# Mutating a nanobody against 5-carboxymethyl-2-hydroxymuconate isomerase

Target sequence: MPHIVLEHGGLDQPLHPLMQALAEAVAAHPAVPRDAVKVRAHRVDYLLLSGEPSFAHVTLRLMDTRGADQHSELADAVMEVLRRDLPETCALCVETVAIPKASFRKR

Starting nanobody: QVQLQESGGGSVQAGGSLTLSCAASGYISNALFSGWFRQAPGKENEGVAAIFSRSGYTTYADSVKGRFTISRDNAKDTVYLRMNSLKPEDTAIYYCASLILDPETGSWYYYWGQGTQVTVSS

Computed backbone of the complex, before any changes:
């Protein structure tokens, strides 16, 4: 159950196409069910950056049953989307976080 | 517009090999990823293998790891799926697909081939 959490600021473009590309890039992995990917975006109003006019930070939340190689593979896929869809001046970060399966509940 | 054309399908005995090709009419090097998907009768479409354009990273379904290899030839705008040690369970229509950025709209679009049949007899 991958969750893609996009935190962003200083961008002037609509983000729904970016969110679609993020979801599709993660779902391209054969071990990821295509209907399991969730994407949400949070705009941040106050930024202090090292000269960059904008940023995008993706936290990719993955069940702890996935190994480190899948974390790296999926992070690379997310970064490819960000580099293609966002301005070259945008600061970009991707990280992964393990979700403890034993305490996770969903419907 | 990008058009994808599969070739290389056919009938083989279990244990045999086939190589599928997916030729693009342009822009496959601009894809985020290209991949192979398959659909057996009465089953849902499932991912088989994908290759990411920038990193060259490949991923495979567990059911095909060690038997199938995806690769690209950027000079020919072609993606390949080499299938070895084929099993009857591999029988399906195989589709290639690429997620490609349209530079005019800034939007990502899937492009699909029409499919090629692979039949593996026991």
């Amino acid at each position: 159950m991958p969750h893609i959490v996009l935190e962003h600021g200083g961008l002037d473009q609509p983000l729904h196409p970016l969110m679609q590309a993020l979801a599709e890039a993660v779902a391209a992995h054969p071990a990821v069910p295509r209907d399991a990917v969730k994407v949400r975006a949070h705009r941040v109003d106050y930024l202090l950056l090292s000269g960059e006019p904008s940023f995008a930070h993706v936290t990719l939340r993955l069940m702890d049953t996935r190994g480190a190689d899948q974390h790296s593979e999926l992070a690379d896929a997310v970064m490819e989307v960000l580099r293609r869809d966002l301005p070259e001046t945008c600061a970009l970060c991707v990280e992964t976080v393990a979700i403890p399966k034993a305490s996770f509940r969903k419907r | 517009q990008v058009q994808l054309q599969e070739s290389g399908g056919g009938s083989v005995q279990a244990g045999g090999s086939l190589t599928l090709s997916c030729a693009a009419s342009g822009y496959i090097s601009n894809a985020l990823f290209s991949g192979w998907f398959r659909q057996a009768p009465g089953k849902e479409n499932e991912g088989v293998a994908a290759i990411f354009s920038r990193s060259g990273y490949t991923t495979y379904a567990d059911s095909v790891k060690g038997r199938f290899t995806i690769s690209r030839d950027n000079a020919k705008d072609t993606v390949y799926l080499r299938m070895n040690s084929l099993k009857p369970e591999d029988t399906a229509i195989y589709y290639c697909a690429s997620l490609i950025l349209d530079p005019e709209t800034g939007s990502w679009y899937y492009y699909w081939g029409q499919g090629t049949q692979v039949t593996v007899s026991s």

The target is a 5-carboxymethyl-2-hydroxymuconate isomerase from Paracoccaceae. The site spans two helical stretches and the His29–Pro30 loop, mixing nonpolar target residues (Ala21, Ala28, Ala77, Val81) with charged ones (Glu24, Glu73, Glu80, Arg84).

All structures and binding effects are model predictions, and experiments might show otherwise. Each step mutates the working design, the best nanobody so far. Numbering is sequential along each chain rather than by antibody convention.

## Step 1: Thr32, Phe57 and Asp110

The mutations are threonine in place of Leu32 (CDR1), phenylalanine in place of Tyr57 (CDR2) and aspartate in place of Tyr110 (CDR3). The original residues contact target Val81, Glu73 and Glu24, respectively. According to the structural model, the combination decreases binding, and it is dropped. No reliable pose emerges, though Asp110 might repel target Glu24.

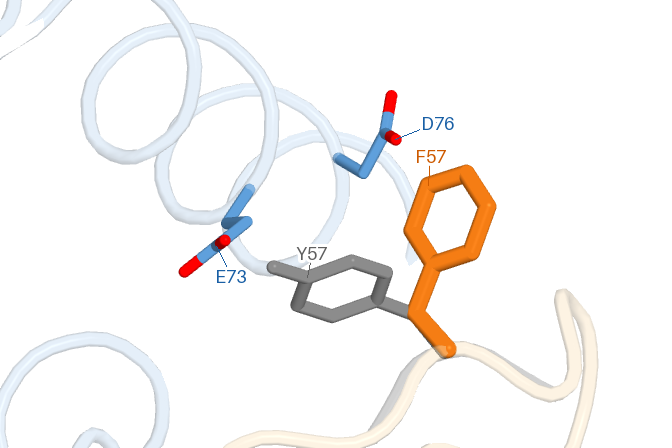
Phenylalanine (orange) in place of Tyr57 (gray), overlaid on the earlier pose, with target Glu73 and Asp76 (blue). Only one of the repeated predictions is pictured each time, with dashes for its possible hydrogen bonds; a bond that most other predictions lack is treated as absent in the text.

## Step 2: Asn53, Asp59 and Ala101

This step puts asparagine in place of Ser53 and aspartate in place of Thr59 (both CDR2), with alanine in place of Leu101 (CDR3). Ser53 grazes target Arg84, Thr59 rests against target His29, and Leu101 has no lasting contact. The predicted effect is detrimental, so the starting design stays. Without a dependable pose, the cause is unclear.

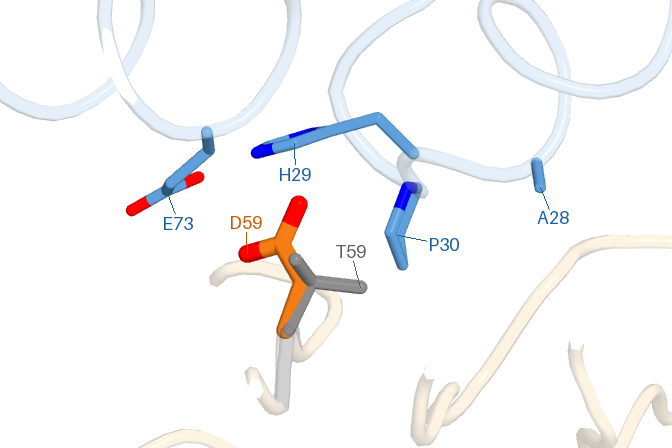
Aspartate in place of Thr59, overlaid on the earlier pose, with target His29, Pro30 and Glu73.

## Step 3: Lys55, Arg59 and Gln108

The variant has lysine in place of Ser55 (CDR2), arginine in place of Thr59 and glutamine in place of Trp108 (CDR3). Ser55 hydrogen-bonds to target Glu80, Thr59 meets target His29, and Trp108 covers target Ala21 and Arg84. Predicted binding is weaker, and the variant is discarded. Its placement is uncertain, but losing the serine hydroxyl or the broad indole ring could matter.

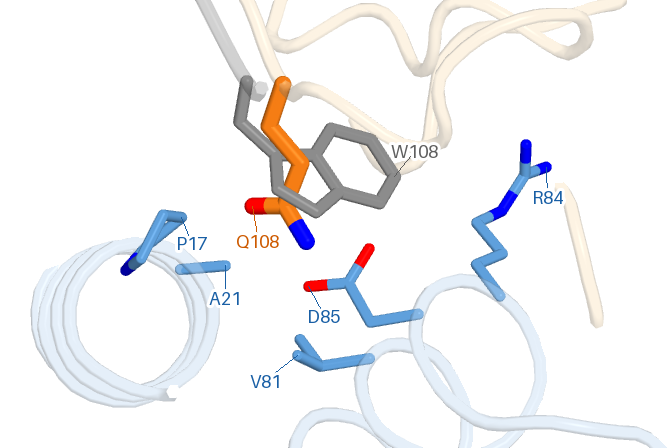
Glutamine in place of Trp108, overlaid on the earlier pose, with target Pro17, Ala21 and Arg84.

## Step 4: Ile52 and Phe108

Two side chains shrink, with isoleucine in place of Phe52 (CDR2) and phenylalanine in place of Trp108. Phe52 lies against target Ala77 and Glu80, Trp108 against target Ala21 and Arg84. We'd expect weaker binding than the working design's, so neither is kept. No pose is reliable, though smaller side chains may cover the target alanines less well.

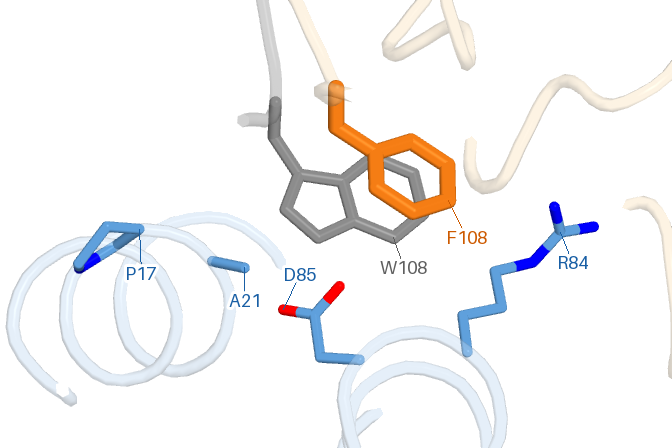
Phenylalanine in place of Trp108, overlaid on the earlier pose, with target Pro17, Ala21 and Arg84.

## Step 5: Ile31

The only mutation is isoleucine in place of Ala31 (CDR1), whose backbone hydrogen-bonds to target Arg84. The model predicts decreased binding, and alanine stays. There is no trustworthy pose to explain why.

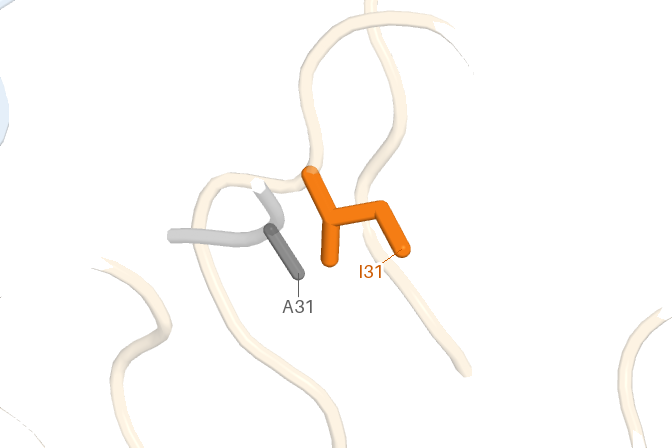
Isoleucine in place of Ala31, with no target residue near enough to draw.

## Step 6: Asp29 and Val107

This step puts aspartate in place of Ser29 (CDR1) and valine in place of Ser107 (CDR3). Ser29 brushes target Arg84, while Ser107 makes no consistent contact. The predicted effect is favorable, and both enter the working design.

Asp29 and Val107 only graze target Arg84 and Gln20, respectively. Trp108 gains contact with target Gln20, while Ala31 loses its backbone bond. The benefit may therefore be indirect, through the seating of CDR3.

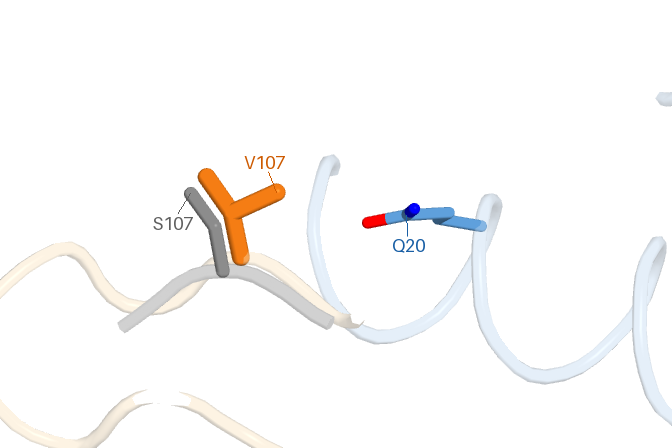
Valine in place of Ser107 beside target Gln20, with the old binder overlaid on the new pose.

## Step 7: Glu54 and Gln108

The mutations are glutamate in place of Arg54 (CDR2) and glutamine in place of Trp108. Arg54 hydrogen-bonds to the backbone of target Arg83. Trp108 hydrogen-bonds to target Pro17 and Gln20 and lies across target Gln20, Ala21 and Arg84. Modelled binding is far weaker, and the pair is dropped. No pose is dependable, but the lost tryptophan is a plausible cause, since every variant replacing it fares worse.

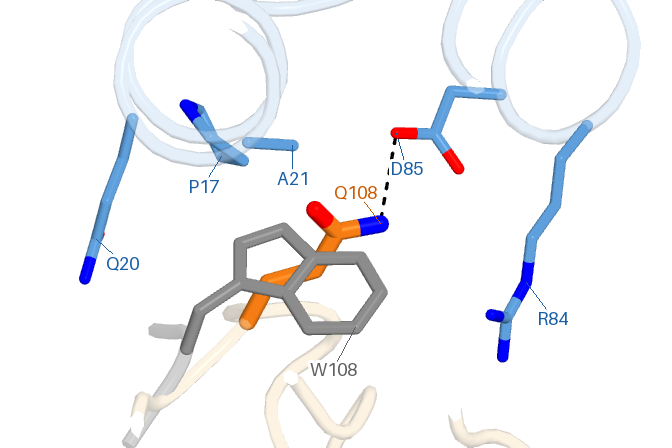
Glutamine in place of Trp108, with target Pro17, Gln20, Ala21 and Arg84.

## Step 8: Ile31, Phe101 and Asn106

Isoleucine in place of Ala31 returns, with phenylalanine in place of Leu101 and asparagine in place of Gly106 (CDR3). Ala31 and Gly106 skim target Arg84 and Pro17, respectively, and Leu101 lacks a regular partner. We'd expect stronger binding than the working design's, and all three carry forward.

Ile31 and Asn106 remain peripheral, but Phe101 settles against target Pro17, and Tyr57 gains a hydrogen bond to the backbone of target Glu73. Aromatic rings pair well with proline, which may explain the gain. Ile31, unfavorable alone earlier, appears tolerated here.

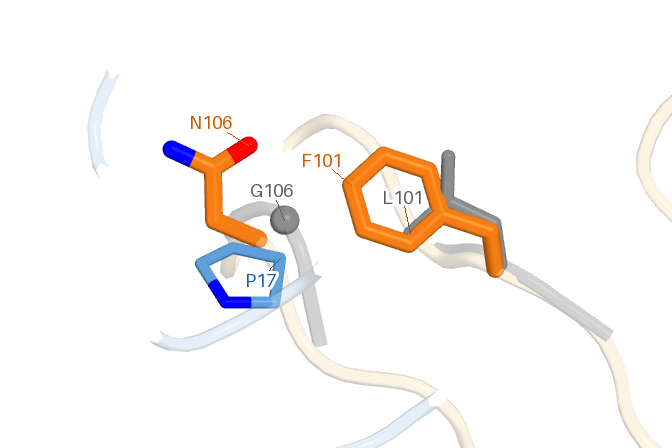
Asparagine in place of Gly106 and phenylalanine in place of Leu101, with target Pro17.

## Step 9: Leu57

The single mutation is leucine in place of Tyr57, which bonds to the backbone of target Glu73 and leans on target Asp76. According to the model, it increases binding, and it is kept. Leu57 gives up the hydrogen bond but touches target Asp76 and Glu80, suggesting that a compact fit along this helix matters more.

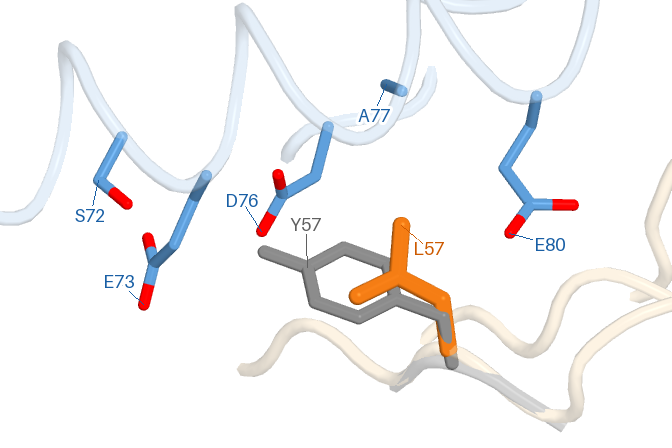
Leucine in place of Tyr57, with target Glu73, Asp76, Ala77 and Glu80.

## Step 10: Glu54 and Phe99

Glutamate in place of Arg54 now accompanies phenylalanine in place of Leu99 (CDR3). Arg54 bonds to the backbone of target Arg83, and Leu99 contacts target Glu24. The computed effect is favorable, and both are adopted.

Phe99 spans target Gln20 and Glu24. Glu54 lies against target Glu80 and forms a backbone hydrogen bond with it, despite their like charges. Ile31 and Ser53 gain backbone bonds to target Arg84 and Glu80, respectively, and Leu57 reaches target Ala77. These gains apparently outweigh some lost packing by Leu32 and Trp108 and a broken salt bridge between Lys65 and target Glu73.

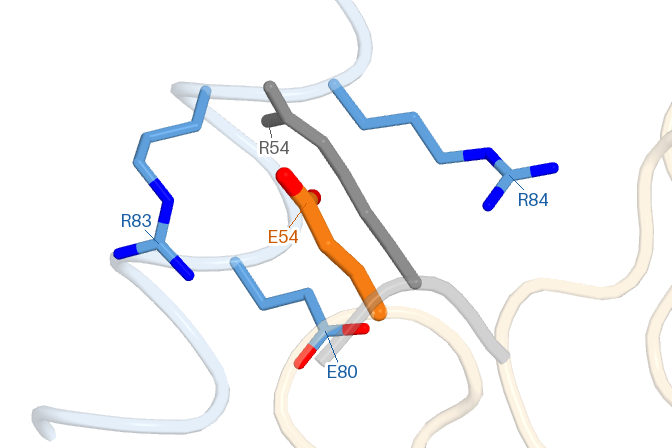
Glutamate in place of Arg54, with target Glu80, Arg83 and Arg84.

## Step 11: Thr28, Gly30 and Leu99

The variant has threonine in place of Ile28 and glycine in place of Asn30 (both CDR1), plus leucine in place of Phe99. Ile28 has no stable contact, Asn30's backbone bonds to target Arg84, and Phe99 covers target Gln20 and Glu24. Predicted binding is weaker, so none is kept. Thr28 and Gly30 behave like their predecessors, while Leu99 misses target Gln20. That loss, or glycine's flexibility, may be responsible.

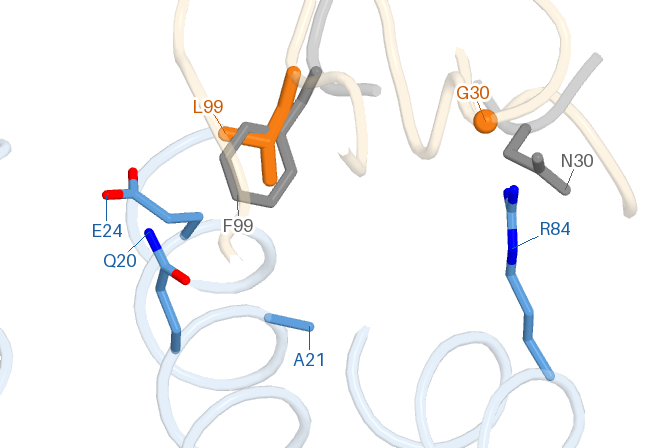
Leucine in place of Phe99 and glycine in place of Asn30, with target Gln20, Glu24 and Arg84.

## Step 12: Asp30, Ser54 and Met55

This step puts aspartate in place of Asn30, serine in place of Glu54 and methionine in place of Ser55. Asn30 bonds to target Arg84, the other two to target Glu80. We'd expect far weaker binding than the working design's, and the set is rejected.

Asp30 forms a salt bridge with target Arg84, and Met55 contacts target Met79, Glu80 and Arg83. However, target Glu80 loses Glu54's packing, Ser55's side-chain bond and Ser53's backbone bond. Its new backbone bonds with binder Gly56 and Leu57 seemingly cannot compensate.

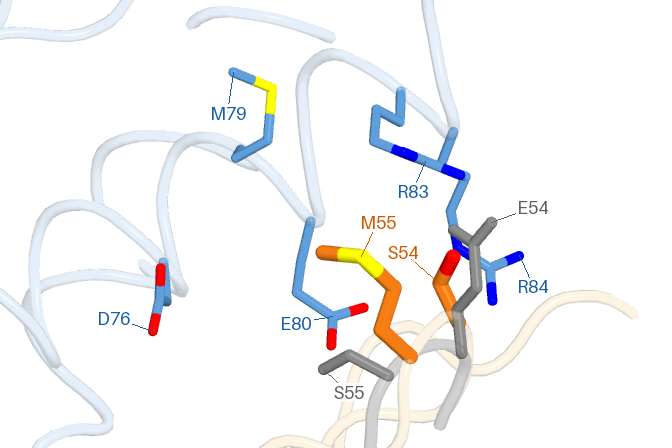
Methionine in place of Ser55 and serine in place of Glu54, with target Met79, Glu80 and Arg83.

## Step 13: Trp59 and Ile101

The mutations are tryptophan in place of Thr59, which contacts target His29 and Glu73, and isoleucine in place of Phe101, now only grazing target Pro17. The model predicts greatly decreased binding, and both are dropped. Trp59 additionally reaches target Ala28, Pro30, Leu74 and Ala77, but Ile101 makes no lasting contact and Ser53 loses its bond to target Glu80. The bulky indole may displace CDR2.

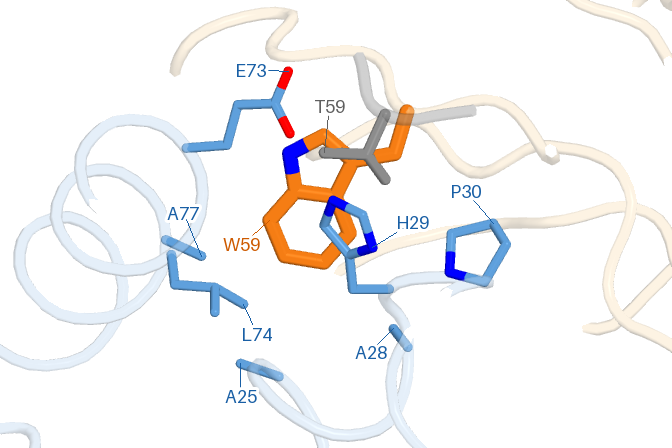
Tryptophan in place of Thr59, with target Ala28, His29, Pro30, Glu73, Leu74 and Ala77.

## Step 14: Trp52 and Asn107

The variant has tryptophan in place of Phe52 and asparagine in place of Val107. Phe52 sits on target Ala25, Ala77 and Glu80, while Val107 brushes target Gln20. The predicted effect is strongly detrimental, so the working design stands. Trp52 adds target Ala28, Asn107 still brushes target Gln20, and Leu57 and Phe99 gain packing. The contacts do not explain the result.

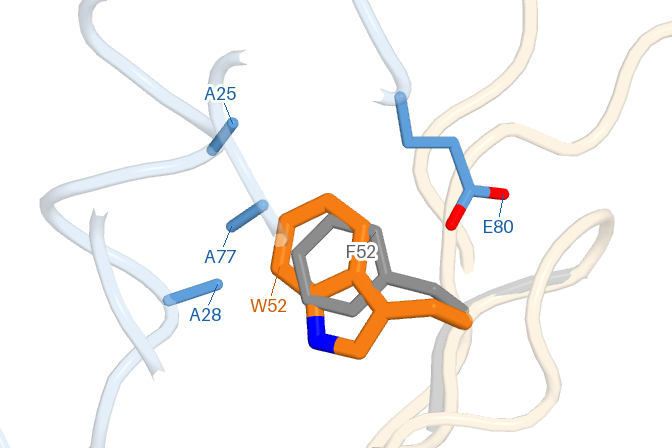
Tryptophan in place of Phe52, with target Ala25, Ala28, Ala77 and Glu80.

## Step 15: Asp54 and Asn110

This step puts aspartate in place of Glu54, beside target Glu80, and asparagine in place of Tyr110, which hydrogen-bonds to and lies against target Glu24 and Arg34. Computed binding is weaker, and neither is retained. Asp54 adds a salt bridge to target Arg84, but Asn110 keeps only the bond to target Glu24, and Ser53 loses its backbone bond. Losing the tyrosine ring plausibly costs more than the bridge provides.

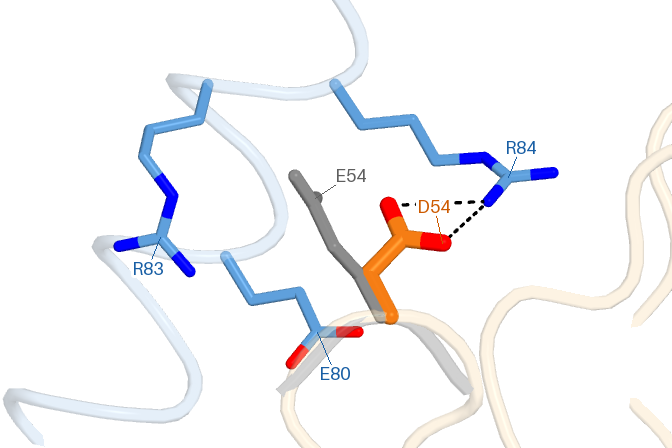
Aspartate in place of Glu54, with target Glu80, Arg83 and Arg84.

## Step 16: Pro31, Leu59 and Leu106

The mutations are proline in place of Ile31, leucine in place of Thr59 and leucine in place of Asn106. Ile31's backbone bonds to target Arg84, Thr59 meets target His29 and Glu73, and Asn106 skims target Pro14 and Pro17. We'd expect stronger binding than the working design's, and all three are kept.

The new residues have much the same partners. Elsewhere, Asp29 gains a salt bridge to target Arg84, Phe52 reaches target Ala28, and framework Ala61 meets target Pro30. Proline may stiffen CDR1 helpfully, though no mutation's contribution is isolated.

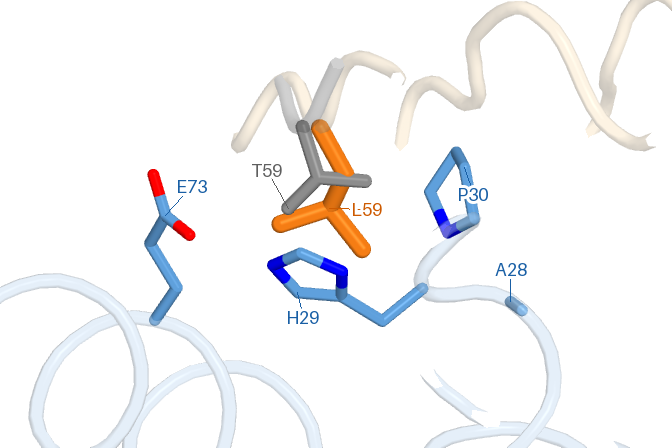
Leucine in place of Thr59, with target Ala28, His29, Pro30 and Glu73.

## The resulting design and the target's preferences

Step 16 gives the best design, predicted to bind far better than the start, with a confidently modelled interface. It carries Asp29, Pro31, Glu54, Leu57, Leu59, Phe99, Phe101, Leu106 and Val107.

Final sequence: QVQLQESGGGSVQAGGSLTLSCAASGYIDNPLFSGWFRQAPGKENEGVAAIFSESGLTLYADSVKGRFTISRDNAKDTVYLRMNSLKPEDTAIYYCASFIFDPETLVWYYYWGQGTQVTVSS

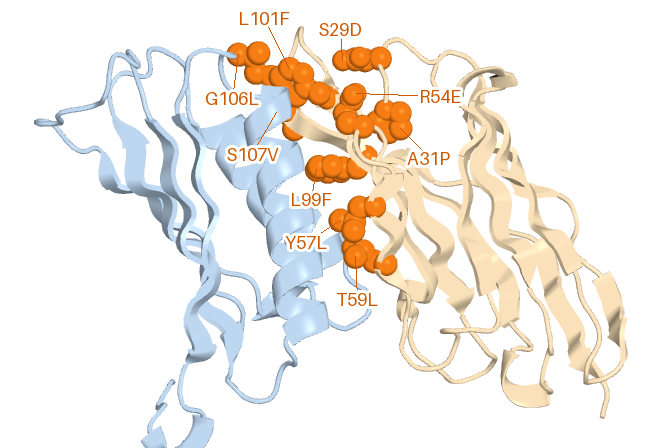
The final complex, with the target pale blue, the binder pale orange and the changed side chains as orange spheres.

The predictions favor aromatic side chains across the target helix running from Pro17 to Ala28, supplied by binder Phe33, Phe52, Phe99, Phe101, Trp108 and Tyr110. In CDR2, they favor backbone bonds from positions 53–55 to target Glu80, a small hydroxyl side chain at 55, and medium-sized nonpolar residues at 57 and 59. CDR1 holds target Arg84 through an acidic residue at 29 and the backbone at 30 and 31.

The predictions disfavor variants that shrink Trp108 or Tyr110, resize Phe52, lengthen Ser55, or place a charge or tryptophan at 59, although these trends all come from combined mutations. Extra contacts or salt bridges alone do not ensure better predicted binding, particularly when the bonds around target Glu80 are disturbed.